Side-chain swaps in a minibinder against a PepSY-like protein

The target is a putative beta-lactamase-inhibitor-like PepSY-like domain-containing protein from Bacteroidota.

Target sequence: MNSKKMVKMAVLVGLTLLAGSQVFGMPKGDEPVTPSAKLVEAFKAKYPEATPVKWEMEKGMFEAKFTLDGQEAEAYFDSENLWVMTKTELTPAQLPGNIQEALKATEYASWQVDDVDRVEKNDGTDLYIVEVKQDKQELKLSFDAKTAQLVEQRAD

Starting binder sequence: EELSAEQLRRFARVQRAFRGTPKEPALQQLQQAYAEYERSGRSAASAQVFRRKLRYLESKERRARRRVRRRAAEGGGGSSAASLEAALSDLGYV

In silico complex, binder last:
Amino acid sequence: MNSKKMVKMAVLVGLTLLAGSQVFGMPKGDEPVTPSAKLVEAFKAKYPEATPVKWEMEKGMFEAKFTLDGQEAEAYFDSENLWVMTKTELTPAQLPGNIQEALKATEYASWQVDDVDRVEKNDGTDLYIVEVKQDKQELKLSFDAKTAQLVEQRAD
Amino acid sequence: EELSAEQLRRFARVQRAFRGTPKEPALQQLQQAYAEYERSGRSAASAQVFRRKLRYLESKERRARRRVRRRAAEGGGGSSAASLEAALSDLGYV
Repeated sequence: MNSKKMVKMAVLVGLTLLAGSQVFGMPKGDEPVTPSAKLVEAFKAKYPEATPVKWEMEKGMFEAKFTLDGQEAEAYFDSENLWVMTKTELTPAQLPGNIQEALKATEYASWQVDDVDRVEKNDGTDLYIVEVKQDKQELKLSFDAKTAQLVEQRAD
Repeated sequence: EELSAEQLRRFARVQRAFRGTPKEPALQQLQQAYAEYERSGRSAASAQVFRRKLRYLESKERRARRRVRRRAAEGGGGSSAASLEAALSDLGYV
């Protein structure tokens, strides 16, 4: 009941919120933001051959959405314009062979692979995160990019 | 600070897209975030949590559409209507 009632109320409230106020200089999550010249410079220093499609605020960080080598990617920079992490979307065929073998060694070898991401962070973290599903169940399996060790699994 | 009409319209769309799919637990978390937004007096913090969860599911919707197109292309350029419909049904679009 609560979920269905919330959905109906959300639709009604949504029409009344169309005239909602905007906070100047304070983006509200999924709103575009104009990056500073220093932020653009920091991005170009890390990704000189990429052109950002869109800049947004996400969790107090600047998010650049872009394409590199035909792959969609999101890079995050902190309030001091320092790179924090990048997530790159891959197809299952783009998984390295050692990661594919590691996946086959898990109990989820027969599950369907849907999404694959590579996550690189400024602390040296470098992971392939593989989303696998069967029926109504799904898991995210995180493999270390160099060793292929399964370092985390979690249900979403 | 408050959720916009556009965001609430996107909320309705995402609910239709993911009901009955493996993403339904994430959809339930989004619905719970909306309830918290209402209970909190439409606080800025609860709105931000809701927007983050909304964007997550929208990103998954876009990725699902790309996955369907890629699998159709991998079928040798001859996507059957049945093959495409099966992929869309798996994603909750039919």

All structures and outcomes here are computed rather than measured, with effects on binding inferred from how well each modelled complex fits together.

Design 1. The swap is Q7D, in the binder's first helix, where Q7 only grazes target K28 and D30. The design ranks about level with the start. D7 finds no lasting partner, and the binder moves, with its R55 gaining a salt bridge to target D30. Position 7 appears too peripheral for the added charge to matter, and the starting binder remains the current lead.

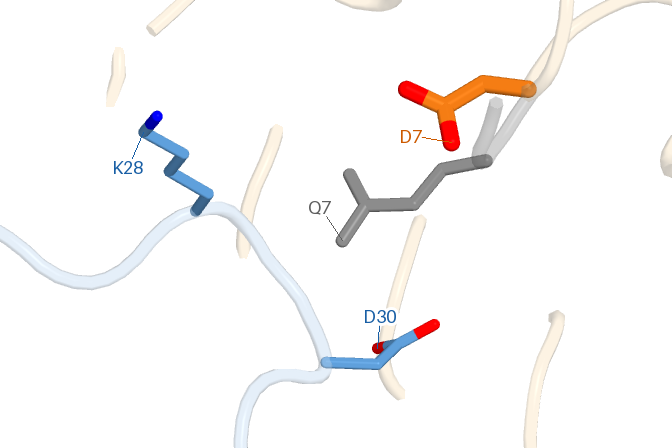
Q7D with target K28 and D30, showing the old side chain in gray, the new one in orange and the target's residues in blue. Only one of the repeated predictions is pictured each time, with dashes for its possible hydrogen bonds; the description keeps to bonds found in a majority of the models.

Design 2. Y56K replaces a tyrosine in the binder's third helix that lightly contacts target K140 and D156. The result is a large predicted loss, and the swap is dropped. The variant cannot be placed reliably on the target, so its contacts are unknown. A lysine may be repelled by target K140, or the aromatic ring may help support the binder's own fold.

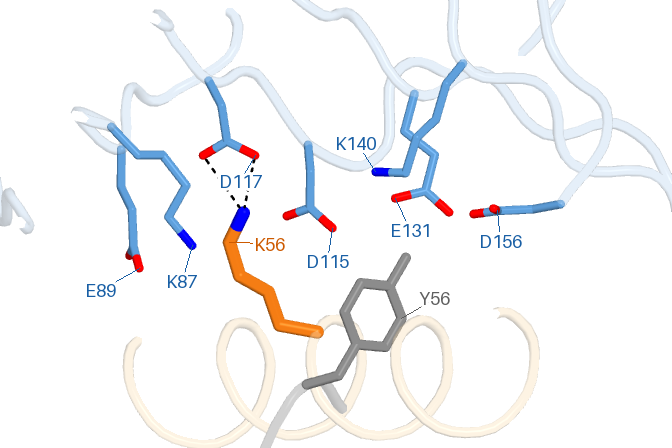
Y56K with target K87, E89, D115, D117, E131, K140 and D156.

Design 3. S59N changes a third-helix serine that has no persistent contact with the target. The modelled interface improves greatly, and this design becomes the current lead. N59 has no regular partner either, but the binder settles differently. Its Y56 gains a hydrogen bond to target K140, while its R62 leaves the similarly charged target K65 and forms salt bridges with target E72 and E89. The benefit seems to be indirect, though the contacts do not show how asparagine brings it about.

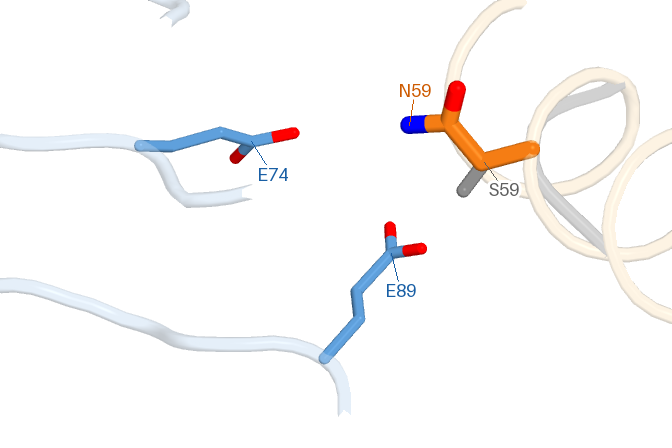
S59N with target E74 and E89.

Design 4. R55D reverses a charge in the third helix. Binder R55 rests against target D30 and forms salt bridges with target E56, E58 and E63, with target K65 nearby. The design ranks far lower than the current lead and is set aside. No dependable binding arrangement emerges. The likely cause is that aspartate gives up the salt bridges and brings negative charge to an already acidic patch.

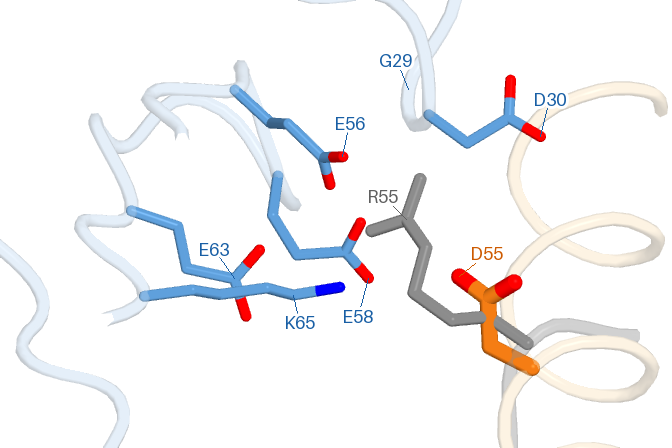
R55D laid onto the earlier design's pose, with target G29, D30, E56, E58, E63 and K65.

Design 5. R55Q puts a neutral, polar side chain in place of the same arginine, the partner of target E56, E58 and E63. The swap is predicted to be very harmful and is not kept. Again the binder's placement is uncertain. Since glutamine adds no negative charge, repulsion alone cannot explain both results, and the patch probably needs a positive partner.

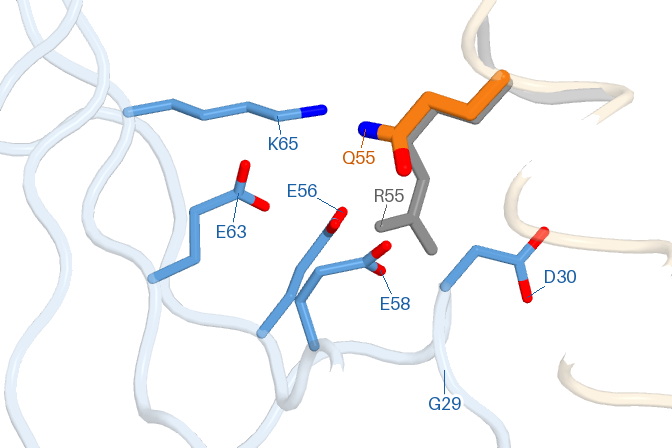
R55Q laid onto the earlier design's pose, with target G29, D30, E56, E58, E63 and K65.

Design 6. E1Q+R55D alters the binder's first residue, which leans on target K28, together with the arginine facing the target's glutamate patch. The modelled interface deteriorates sharply, so the current lead stands. The binder docks in a different way, with Q1 free of the target and D55 paired with target K59. That salt bridge appears to be a poor substitute for the original network. The effect of E1Q is unclear, since R55D alone already brings a large predicted loss.

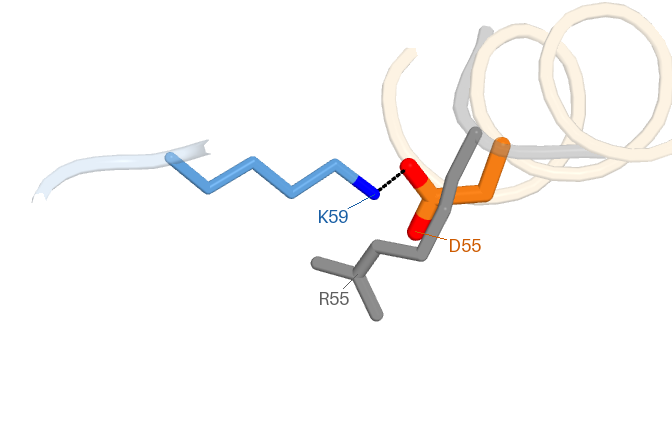
R55D with target K59, the old binder laid onto the new pose.

Design 7. R52H changes a third-helix arginine that lies against target K59, positive charge beside positive charge. The ranking is essentially unchanged, and the swap is not carried forward. H52 just brushes target E58. As the binder moves, its P22 loses contact with target K133 and its Y56 loses the hydrogen bond to target K140. Relief of the repulsion may offset these losses, or none of these contacts may count for much.

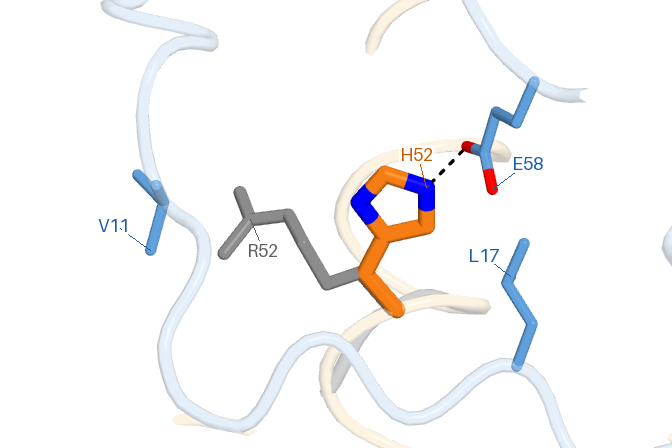
R52H with target V11, L17 and E58, the old binder laid onto the new pose.

Design 8. R19G removes a side chain from the loop after the binder's first helix, where R19 has no lasting target partner. This is predicted to be harmless but brings no gain, and the current lead stays. G19 also makes no regular contact. A change in seating brings binder R67 near target K133 and breaks the hydrogen bond between binder Y56 and target K140. With that bond absent from another level-ranking design, it looks dispensable.

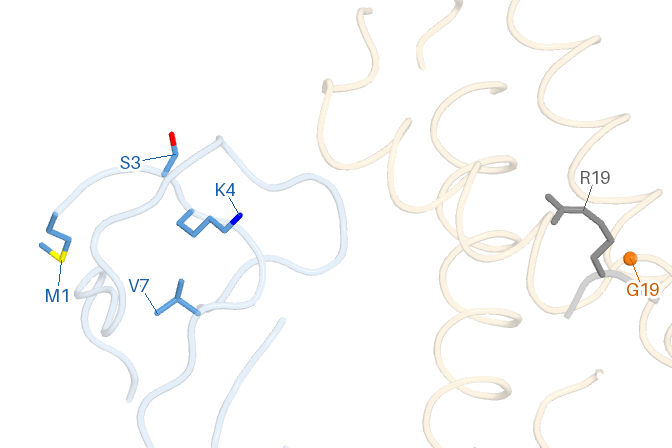
R19G with target M1, S3, K4 and V7.

Design 9. P22A+R55K combines a loop swap with one in the third helix. Binder P22 sits against target K133, K136 and E138, while binder R55 touches target D30 and pairs with target E56, E58 and E63. The design ranks higher and becomes the current lead, now carrying S59N, P22A and R55K. The binder repositions, with A22 still against target K133 and K136 but clear of E138. K55 keeps the glutamate salt bridges and remains near target K65, but no longer touches D30. Lysine supplies the charge this patch seems to need, and alanine may let the loop settle more easily, but neither swap can be credited separately.

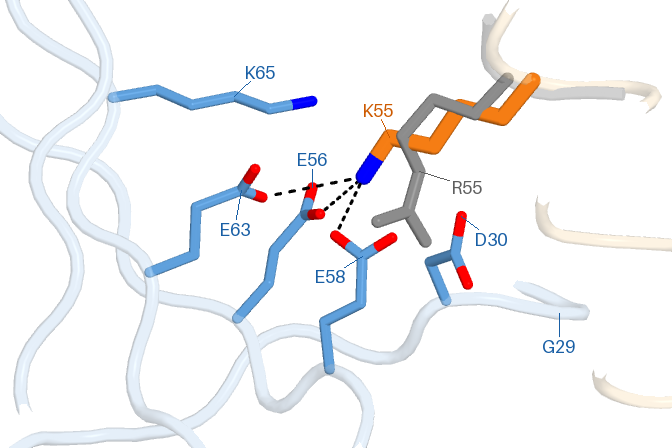
R55K with target G29, D30, E56, E58, E63 and K65.

Design 10. R52Y+R67L replaces two third-helix arginines. Binder R52 now only skims target E58 and K59, whereas binder R67 lies against target D114 and forms salt bridges with D114 and D115, near target K133. A large predicted loss follows, and both swaps are dropped. The complex is too uncertain for new contacts to be read. R67L is the likelier cause, since leucine cannot pair with aspartates and position 52 has tolerated histidine, but tyrosine could also contribute.

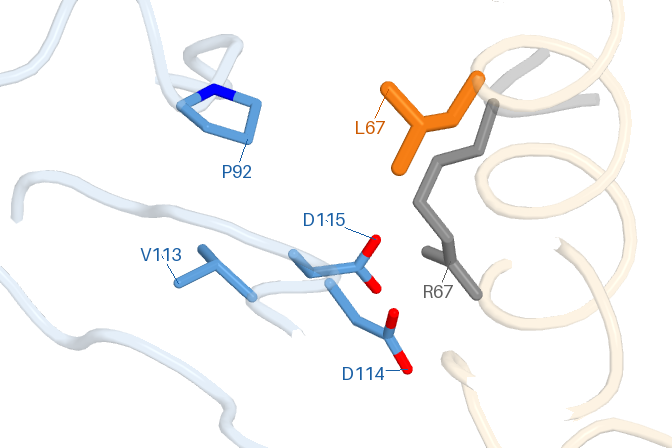
R67L laid onto the earlier design's pose, with target P92, V113, D114 and D115.

Design 11. P25D+R67K changes a second-helix proline that is in faint contact with target D156, along with the arginine paired with target D114 and D115. The design ranks far below the current lead and is not kept. D25 has no stable partner. K67 retains the salt bridges and adds a hydrogen bond to the backbone of target D114. Elsewhere, binder R71 loses its salt bridge to target D114, binder Y56 loses its bond to target K140, and binder K60 moves away from that lysine. Aspartate may be unwelcome near target D156, and lysine may disturb the network around D114, but this design cannot separate the two.

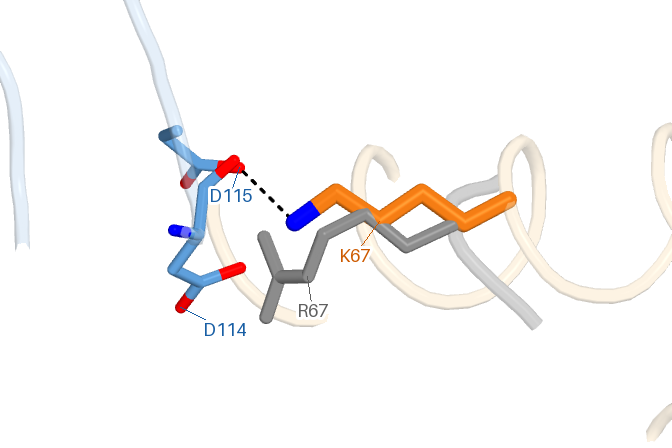
R67K with target D114 and D115, in the design that also carries P25D.

Design 12. A22I+K55R enlarges the loop residue resting on target K133 and K136 and restores arginine opposite target E56, E58 and E63. The pair is predicted to be strongly harmful, leaving the current lead in place. I22 touches the same lysines, while R55 pairs with target E58, E63 and E74 and no longer with E56. Binder R10 gains a salt bridge to target D30, but binder K23 stops lying against target E138 and binder Y56 loses its bond to target K140. Arginine at 55 served in an earlier lead, so the bulky, branched isoleucine may be crowding the loop, although its effect is not isolated.

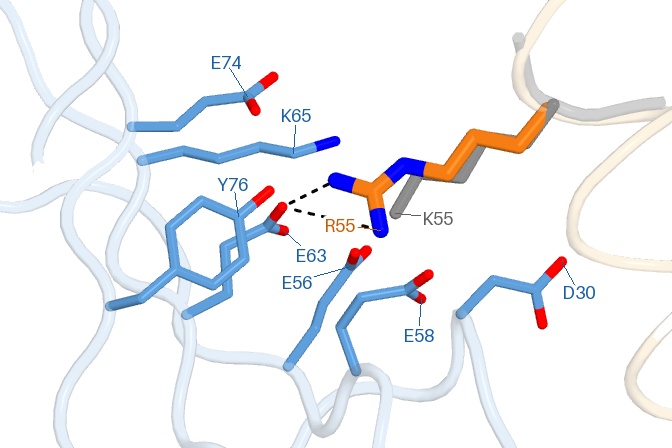
K55R with target D30, E56, E58, E63, K65, E74 and Y76.

Design 13. E6M+R66S changes a first-helix glutamate with no regular target contact and a third-helix arginine that forms salt bridges with target E72 and E89. There is no clear predicted gain or loss, and neither swap is adopted. Neither M6 nor S66 engages the target. The salt bridges of R66 may be redundant, since binder R62 pairs with the same glutamates and binder R63 also reaches E89. Compensation by E6M cannot be excluded.

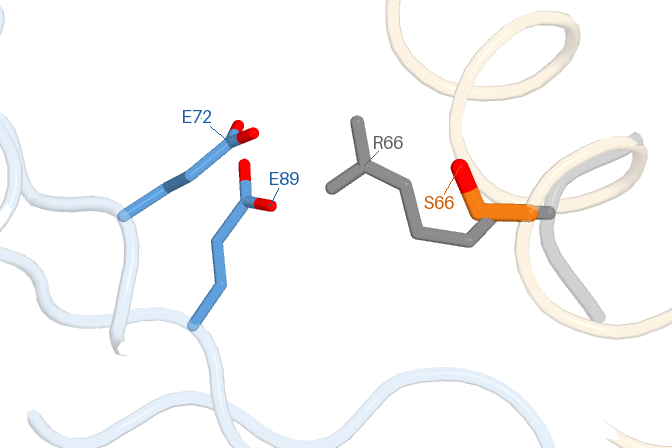
R66S with target E72 and E89.

Design 14. R67K is made alone, replacing the arginine that lies along target D114 and pairs with D114 and D115. The modelled interface deteriorates, and the current lead keeps its arginine. K67 preserves the salt bridges but not the close fit against D114. The binder moves, and once more its R71 loses the salt bridge to target D114 and its K60 draws away from target K140. Charge alone seems insufficient here, perhaps because arginine's broad, flat end holds this part of the helix in place. The predicted loss is smaller than in design 11, suggesting that P25D adds a cost there.

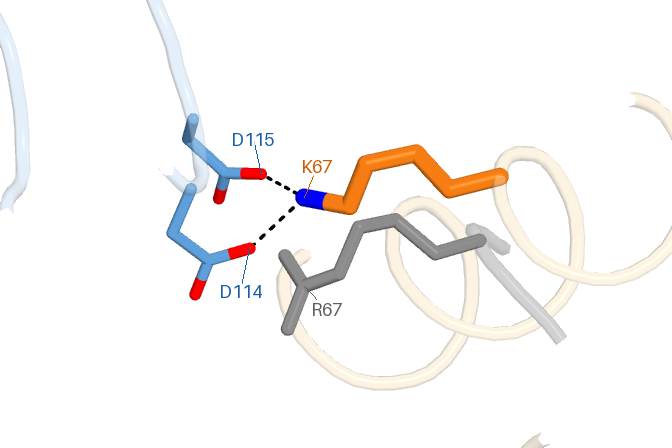
R67K as a single swap, with target D114 and D115.

Design 15. Q7D+Q48R places opposite charges in the first and third helices, replacing glutamines that have no persistent target contact in the current lead. The design ranks about the same, and the swaps are left behind. The binder's position changes, but neither D7 nor R48 finds a lasting partner. As in design 1, added charge appears to do little when it does not reach the target.

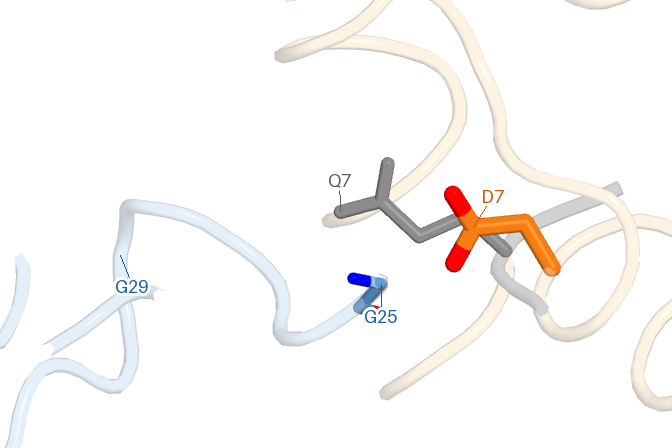
Q7D with target G25 and G29.

Design 16. R51F puts an aromatic ring in the third helix, in place of an arginine that does not consistently touch the target. The swap is predicted to be neutral and is not retained. F51 settles against target K28 and D30, while binder K55 loses its salt bridge to target E63 and moves away from target K65. The new contact may simply balance the lost one, or a ring may gain little against such polar residues.

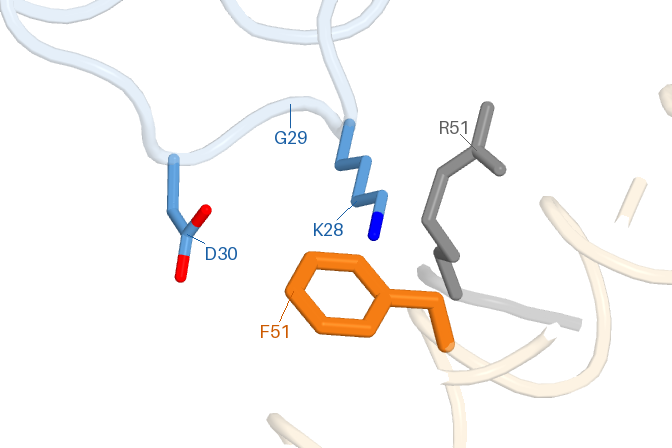
R51F with target K28, G29 and D30.

The best design overall is design 9, carrying P22A, R55K and S59N. It ranks far higher than the start, and its interface is predicted with confidence.

Final binder sequence: EELSAEQLRRFARVQRAFRGTAKEPALQQLQQAYAEYERSGRSAASAQVFRRKLKYLENKERRARRRVRRRAAEGGGGSSAASLEAALSDLGYV

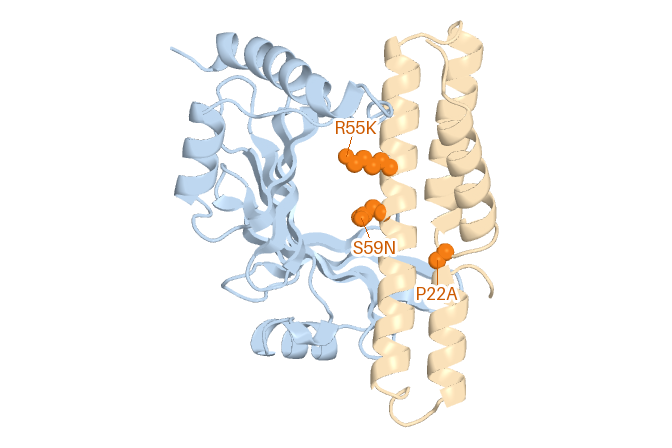
The whole final complex, with the target in pale blue, the binder in pale orange and the side chains that differ from the start as orange spheres.

For this target, the predictions favor a helix that presents positive side chains to a series of acidic patches. Binder position 55 needs a positive charge, lysine in the best design, facing target E56, E58 and E63. Position 67 favors arginine over lysine at target D114 and D115. Binder K60, R62, R63 and R71 extend the network to target E72, E89, D114, D115, D117 and E131, with R63 and R71 also bonding to the target backbone and R70 resting on target T91. These positions are not varied, so their individual importance is unknown, while R66 appears replaceable.

The predictions also favor asparagine over serine at binder position 59, despite its lack of a steady contact, and tyrosine over lysine at 56. At the second contact area, binder G20 bonds through its backbone to target K136, and binder K23 pairs with target E131 and E138. Between them, a compact residue at 22, alanine in the best design, lies against target K133 and K136.

The clearest things to avoid are aspartate or glutamine at binder position 55 and lysine at 56 or 67. Isoleucine at 22, aspartate at 25 and leucine at 67 are also suspect, though each appears only alongside another swap. The swaps tried at the peripheral positions 6, 7, 19, 48 and 51 offer no predicted gain.